# Substitutions in a minibinder against a ribonuclease P protein

A phenylalanine on a helix, in a surface otherwise rich in lysine and arginine, was the most distinctive residue of the site. The target was the ribonuclease P protein component from Candidatus Nealsonbacteria, and the binder was a 71-residue miniprotein. All structures and effects on binding were computed, not measured.

Target sequence: MLPKINRLKKKKDFEHVLKQGRGLKDGFLSLKFAQNGRDSTRFGFVVGRKVSSKAVIRNKIKRRLRELARVRLGEIKKGFDVVVVAGKGAGVENKEATATIFNHLIIKLLN

Starting binder sequence: HLSDEEWAEIGNRLAKKYNAIGKKGSFILIREKDGIALYWLDEDGDLDLVAEGFDENISEDEILEAAKASQ

Backbone model:
């Protein structure tokens, strides 16, 4: 479970990252990220409705992405708000591809 | 062309209308390269991309109908 201190939750914080953040993309995943002035990095997860019209399926993909962030949390540079956006191709059947692409994007944030 | 603050005010009004039909959360409207994007943030902190690519001349009612149609 991704800890509460590492979760984006508030509207203003999402708005800031989505408006002002820098973008990275690899395959069907992209990131927006911005410095937050805190001692911790926080994540939000978005799955586009083009991936699935069913909320249950989108929530499964979000949970997968949260777990990927959790296991790498200690490696990620502190002080960023990060929004992860999953596009078409991030379906539940693509678990290994999603993990590979996510890890590739996260490596770009390590530096 | 609307300012970021004016888009935020539209999002707030839309959220009130959406909340009145039983949905709990907030709308976020963001100017992006290819048009206006609409996100829904629910009470659990989960964010959905509802629609994107809106023309800047889109009305509030048209945005609300798009949100309802994508459910």
């Amino acid at each position: 479970m991704l800890p509460k201190i590492n979760r984006l939750k508030k509207k203003k914080d999402f708005e800031h990252v989505l408006k002002q953040g820098r973008g990275l993309k690899d395959g069907f995943l992209s990131l927006k990220f911005a410095q937050n002035g805190r001692d911790s990095t926080r994540f939000g997860f978005v799955v586009g409705r083009k991936v699935s019209s069913k909320a249950v399926i989108r929530n499964k993909i979000k949970r997968r992405l949260r777990e990927l962030a959790r296991v790498r949390l200690g490696e990620i540079k502190k002080g960023f708000d990060v929004v992860v956006v999953a596009g078409k191709g991030a379906g539940v059947e693509n678990k290994e591809a999603t993990a590979t692409i996510f890890n590739h994007l996260i490596i770009k944030l390590l530096n | 062309h609307l300012s970021d603050e004016e888009w935020a005010e539209i999002g707030n009004r839309l959220a009130k209308k959406y909340n009145a039909i039983g949905k709990k959360g907030s709308f976020i409207l963001i100017r992006e390269k290819d048009g206006i994007a609409l996100y829904w943030l629910d009470e659990d902190g989960d964010l959905d991309l509802v629609a994107e690519g809106f023309d800047e001349n889109i009305s509030e009612d048209e945005i609300l109908e798009a949100a309802k149609a994508s459910q």

## 1. Glutamate in place of Asp46

With glutamate in place of the binder's Asp46, predicted affinity fell sharply. On strand 3, the aspartate had formed a salt bridge with target Arg66. Glutamate offered the same charge on a longer side chain, but the variant could not be placed reliably on the target, leaving the cause unclear.

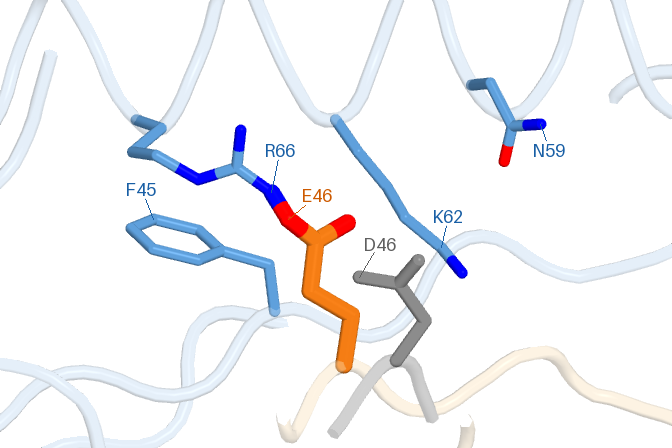
Glutamate (orange) in place of Asp46 (gray), with target Phe45, Asn59, Lys62 and Arg66 in blue. In every panel, a dashed line is a polar contact in that particular model; a bond that most other predictions lack is treated as absent in the text.

## 2. Lysine in place of Leu49

The variant with lysine in place of Leu49 roughly kept its predicted affinity and was not adopted. This strand 3 leucine had only grazed target residues Val46 to Arg49, and lysine still brushed Val46 and Arg49, so there was probably little packing to lose.

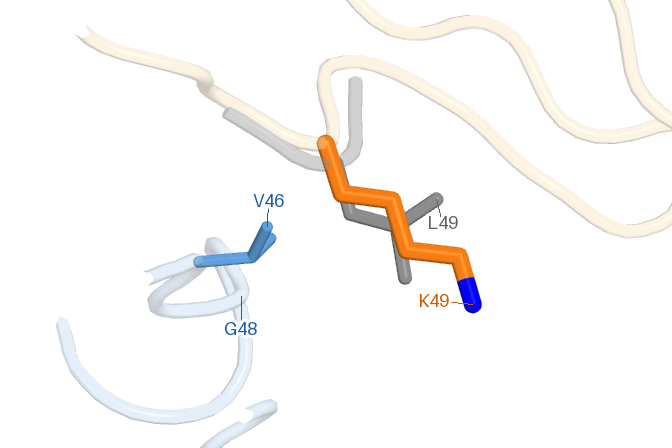
Lysine in place of Leu49, with target Val46 and Gly48.

## 3. Proline in place of Glu60

Consider proline in place of Glu60, which greatly worsened modelled binding. Neither residue made lasting contact with the target from helix 2. Elsewhere, binder Asp4 lost its packing and salt bridge with target Lys19, while binder Ile30 gained contact with target Glu15. Proline lacks an amide hydrogen and restricts the backbone, so it may have disturbed the helix.

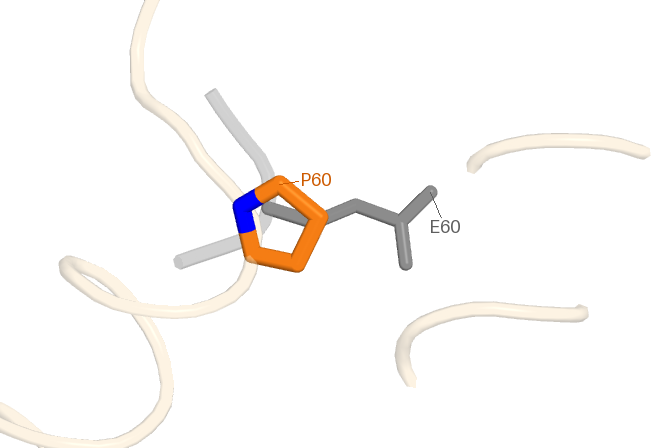
Proline in place of Glu60, with no target residue near enough to draw.

## 4. Tryptophan in place of Leu47

With tryptophan in place of Leu47, computed affinity dropped steeply. The strand 3 leucine had rested against target Phe14 and Val46, its backbone hydrogen-bonded to Lys62. Tryptophan kept these contacts, reached target Lys10 and hydrogen-bonded to the backbone of Leu8.

However, binder Leu41 lost contact with Phe14 as Ile28 and Tyr39 gained it, and binder Asp4 stopped packing against target Lys19. The bulky ring probably forced a less favorable fit.

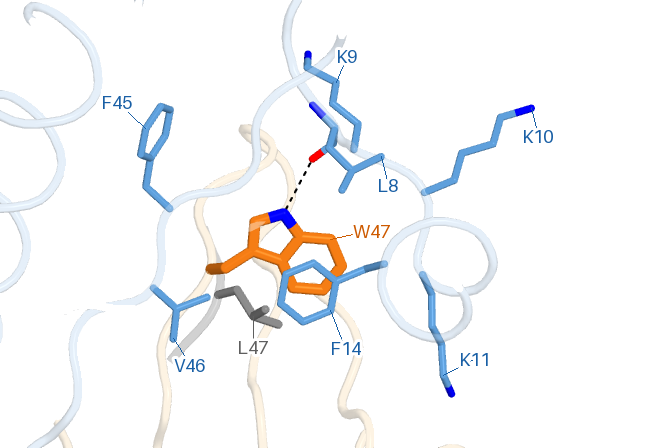
Tryptophan in place of Leu47, with target residues including Leu8, Lys10, Phe14 and Val46.

## 5. Methionine in place of Leu47

The variant with methionine in place of Leu47 gained predicted affinity and became the best design so far. Methionine preserved leucine's contacts with target Phe14, Val46 and Lys62 and added a backbone-to-backbone hydrogen bond with target Val47.

Binder Tyr39 now lay against target Val46, and binder Asp48 against target Arg49 and Arg58, although binder Asp4 lost its salt bridge. A flexible, unbranched side chain may have fitted the hydrophobic patch while letting its neighbors settle closer.

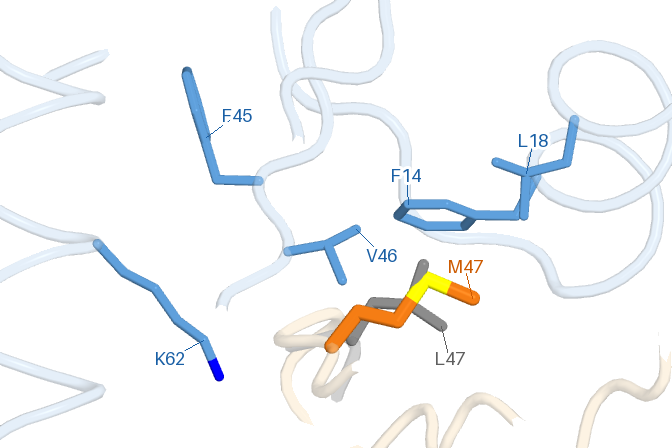
Methionine in place of Leu47, with target Phe14, Leu18, Phe45, Val46 and Lys62.

## 6. Isoleucine in place of Asp44

Consider isoleucine in place of Asp44, which left predicted binding about level with the Met47 design and was not kept. Both residues merely skimmed target Lys9 from a loop, suggesting that neither charge nor hydrophobicity counted for much there.

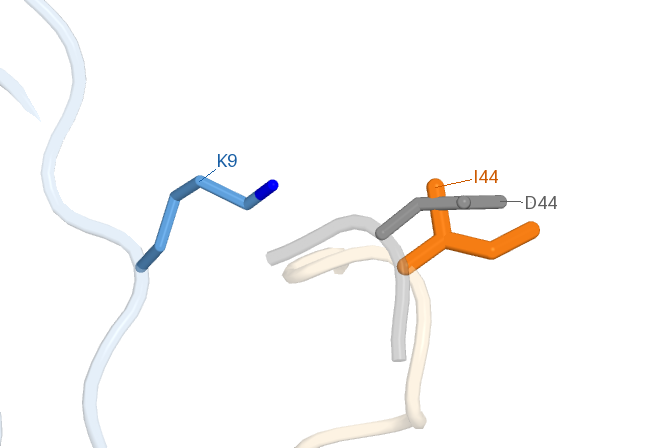
Isoleucine in place of Asp44, with target Lys9.

## 7. Glutamate in place of Asp46, beside Met47

With glutamate in place of Asp46, predicted affinity rose, and the substitution was carried forward with Met47. Aspartate had paired only with target Arg66, whereas the longer glutamate formed salt bridges with both Lys62 and Arg66.

The same substitution had been very harmful beside Leu47, so reach alone could not explain the gain. Methionine may have positioned the strand so that the extra length became useful.

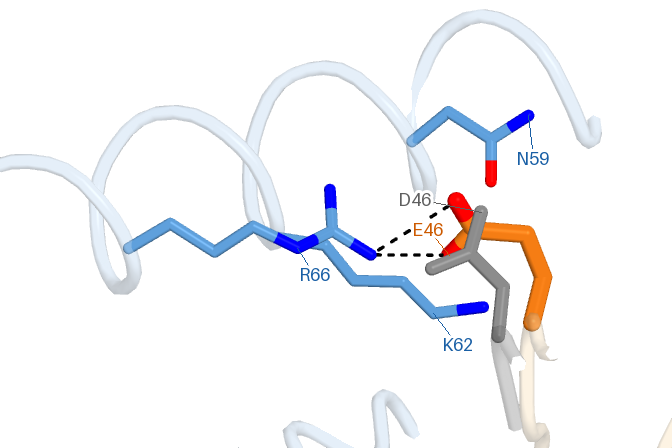
Glutamate in place of Asp46, with target Asn59, Lys62 and Arg66.

## 8. Tryptophan in place of Met47

The variant with tryptophan in place of Met47 lost a great deal of modelled affinity. Tryptophan retained the contacts with target Phe14, Val46 and Lys62 and added Lys11, while binder Asp4 stopped packing against target Lys19. As in design 4, the ring touched more of the target but seemed too large for the space.

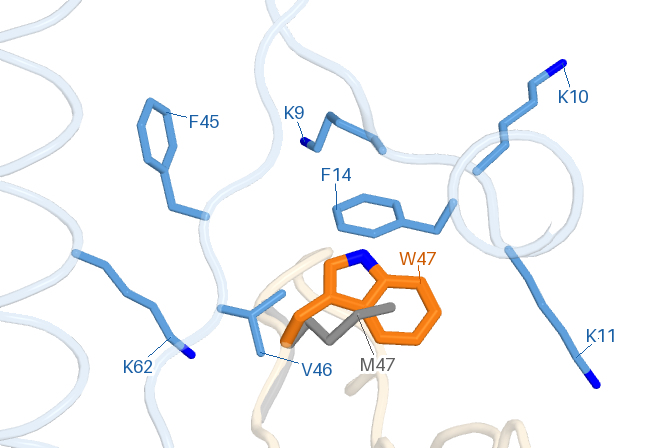
Tryptophan in place of Met47, with target residues including Lys11, Phe14, Val46 and Lys62.

## 9. Asparagine in place of Gly53

Consider asparagine in place of Gly53, which made little difference to computed binding and was set aside. This strand 3 position had no persistent target contact, with or without a side chain.

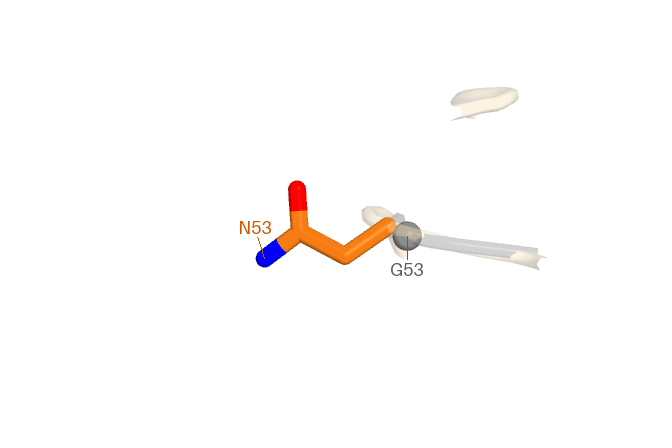
Asparagine in place of Gly53, with no target residue close enough to show.

## 10. Tyrosine in place of Lys23

With tyrosine in place of Lys23, predicted affinity went up, and Tyr23 joined Glu46 and Met47 in the best design so far. Neither residue steadily touched the target from this loop, so the contacts did not explain the gain. Removing a positive charge might have eased the approach to a basic surface, or tyrosine might have steadied the loop.

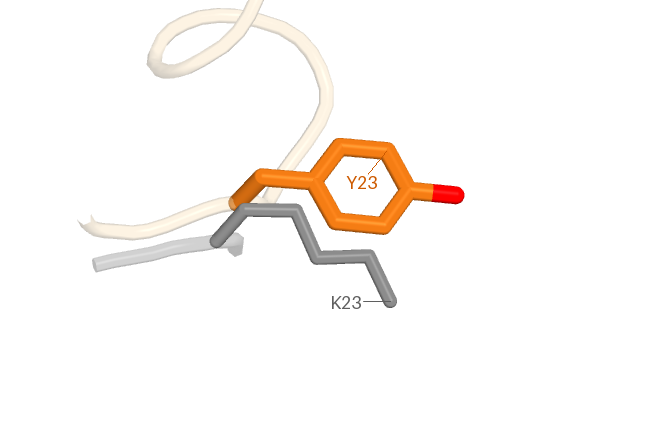
Tyrosine in place of Lys23, with no target residue within drawing range.

## 11. Leucine in place of Ile63

The variant with leucine in place of Ile63 kept about the same predicted affinity and was not retained. Neither isomer engaged the target from helix 2. Target Lys11 traded packing with binder Ser26 for a hydrogen bond to the backbone of binder Phe27, and binder Ser70 settled against target Arg49, with no evident net benefit.

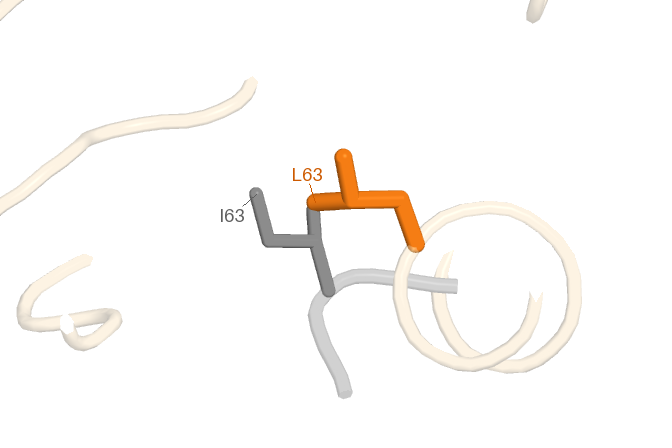
Leucine in place of Ile63, with no target residue near enough to draw.

## 12. Serine in place of Met47

Consider serine in place of Met47, which weakened modelled binding. Serine still touched target Phe14 and kept the backbone hydrogen bond to Lys62, but no longer reached Val46. The small polar side chain probably left the hydrophobic patch underfilled, and new packing between binder Ser70 and target Arg49 did not compensate.

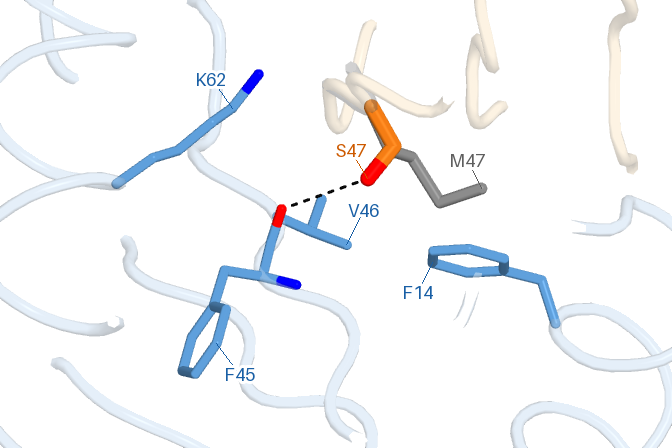
Serine in place of Met47, with target Phe14, Phe45, Val46 and Lys62.

## 13. Asparagine in place of Phe27

With asparagine in place of Phe27, predicted affinity fell heavily, and no dependable bound arrangement emerged. The strand 1 phenylalanine had made only glancing contact with target Lys11. Its ring more likely supported the binder's own fold, a role that a small polar amide would fill poorly.

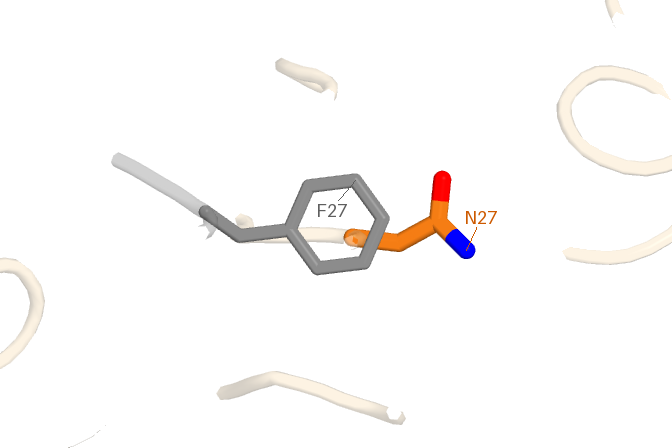
Asparagine in place of Phe27, overlaid on the earlier design's pose, with no target residue close enough to show.

## 14. Tyrosine in place of Glu52

The variant with tyrosine in place of Glu52 suffered a large loss of computed affinity. This strand 3 glutamate had paired with target Lys50 in the starting design but had no stable contact in the best design so far, and tyrosine only brushed Lys50. The contacts left the loss unexplained, though weaker long-range attraction to the basic site was one possibility.

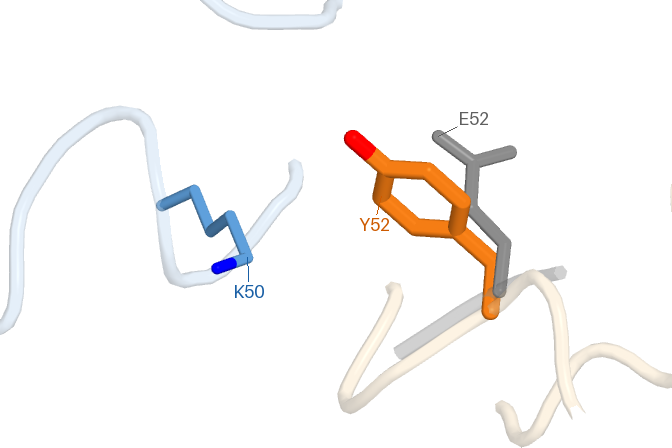
Tyrosine in place of Glu52, with target Lys50.

## 15. Asparagine in place of Gly53, with Tyr23 present

Consider again asparagine in place of Gly53, which left predicted binding essentially unchanged. The position still formed no lasting target contact, although binder Ser70 gained packing against target Arg49. Glycine stayed.

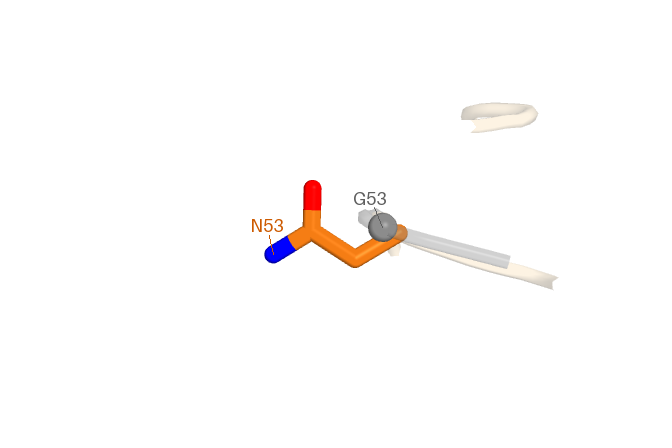
Asparagine in place of Gly53, with no target residue within drawing range.

## 16. Proline in place of Met47

With proline in place of Met47, modelled affinity went down. Proline maintained the contacts with target Phe14, Val46 and Lys62, but its neighbors shifted. Binder Asp48 lost its salt bridge to target Lys62 and its packing against Arg49, and binder Leu49 lost its backbone pairing with target Val47. Despite new contacts with target Gly48 and Arg49, the rigid ring probably distorted strand 3.

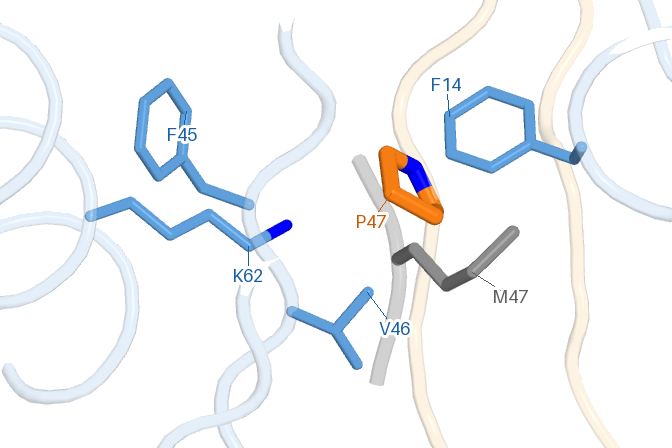
Proline in place of Met47, with target Phe14, Phe45, Val46 and Lys62.

## 17. Threonine in place of Val50

The variant with threonine in place of Val50 lost predicted affinity. The strand 3 valine had pressed against target Arg49, which threonine scarcely touched. That arginine also lost its packing and salt bridge with binder Asp48, and its hydrogen bond with binder Ser70 gave way to simple packing. Exchanging a methyl for a hydroxyl apparently removed a nonpolar support that had held the arginine in position.

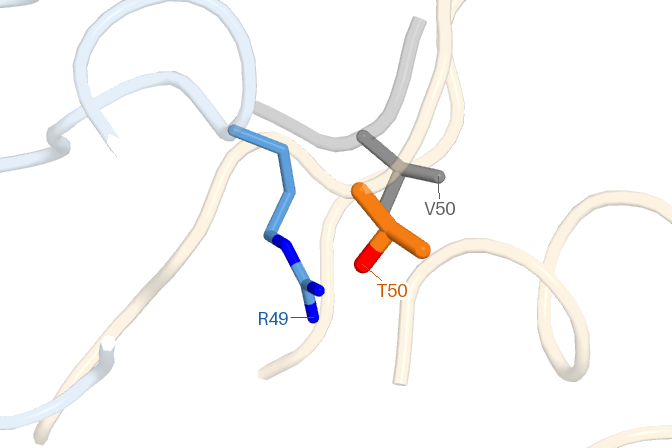
Threonine in place of Val50, with target Arg49.

## What the target wanted from a binder

Design 10 was the best overall. It carried Tyr23, Glu46 and Met47 and was predicted to bind far better than the starting design.

Final binder sequence: HLSDEEWAEIGNRLAKKYNAIGYKGSFILIREKDGIALYWLDEDGEMDLVAEGFDENISEDEILEAAKASQ

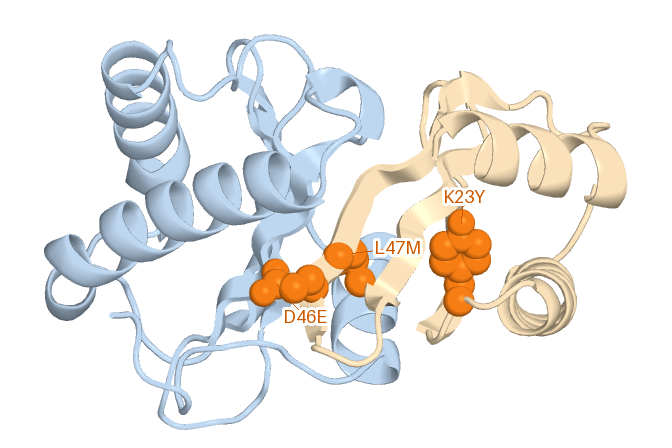
The final complex, with the target pale blue, the binder pale orange and the side chains that differ from the start as orange spheres.

The predictions favored a hydrophobic sheet face, with binder Ile30, Tyr39, Leu41 and Met47 covering target Phe14, Leu18 and Val46, and binder Ile28 against target Lys11 and Glu15. Position 47 did best with a medium-sized, flexible, nonpolar side chain.

Beside that patch, they favored acidic residues. Binder Glu46 bridged target Lys62 and Arg66, but helped only with Met47 present, while binder Asp48 paired with target Arg49, Arg58 and Lys62. Binder position 49 contributed mainly backbone hydrogen bonds, and position 50 preferred nonpolar valine against target Arg49. Away from the interface, tyrosine was preferred to lysine at position 23.

The predictions argued against tryptophan, serine or proline at binder position 47, threonine at 50 and proline at 60. They also favored keeping Phe27 and Glu52, where the substitutions tried were costly even though both residues had little direct contact with the target.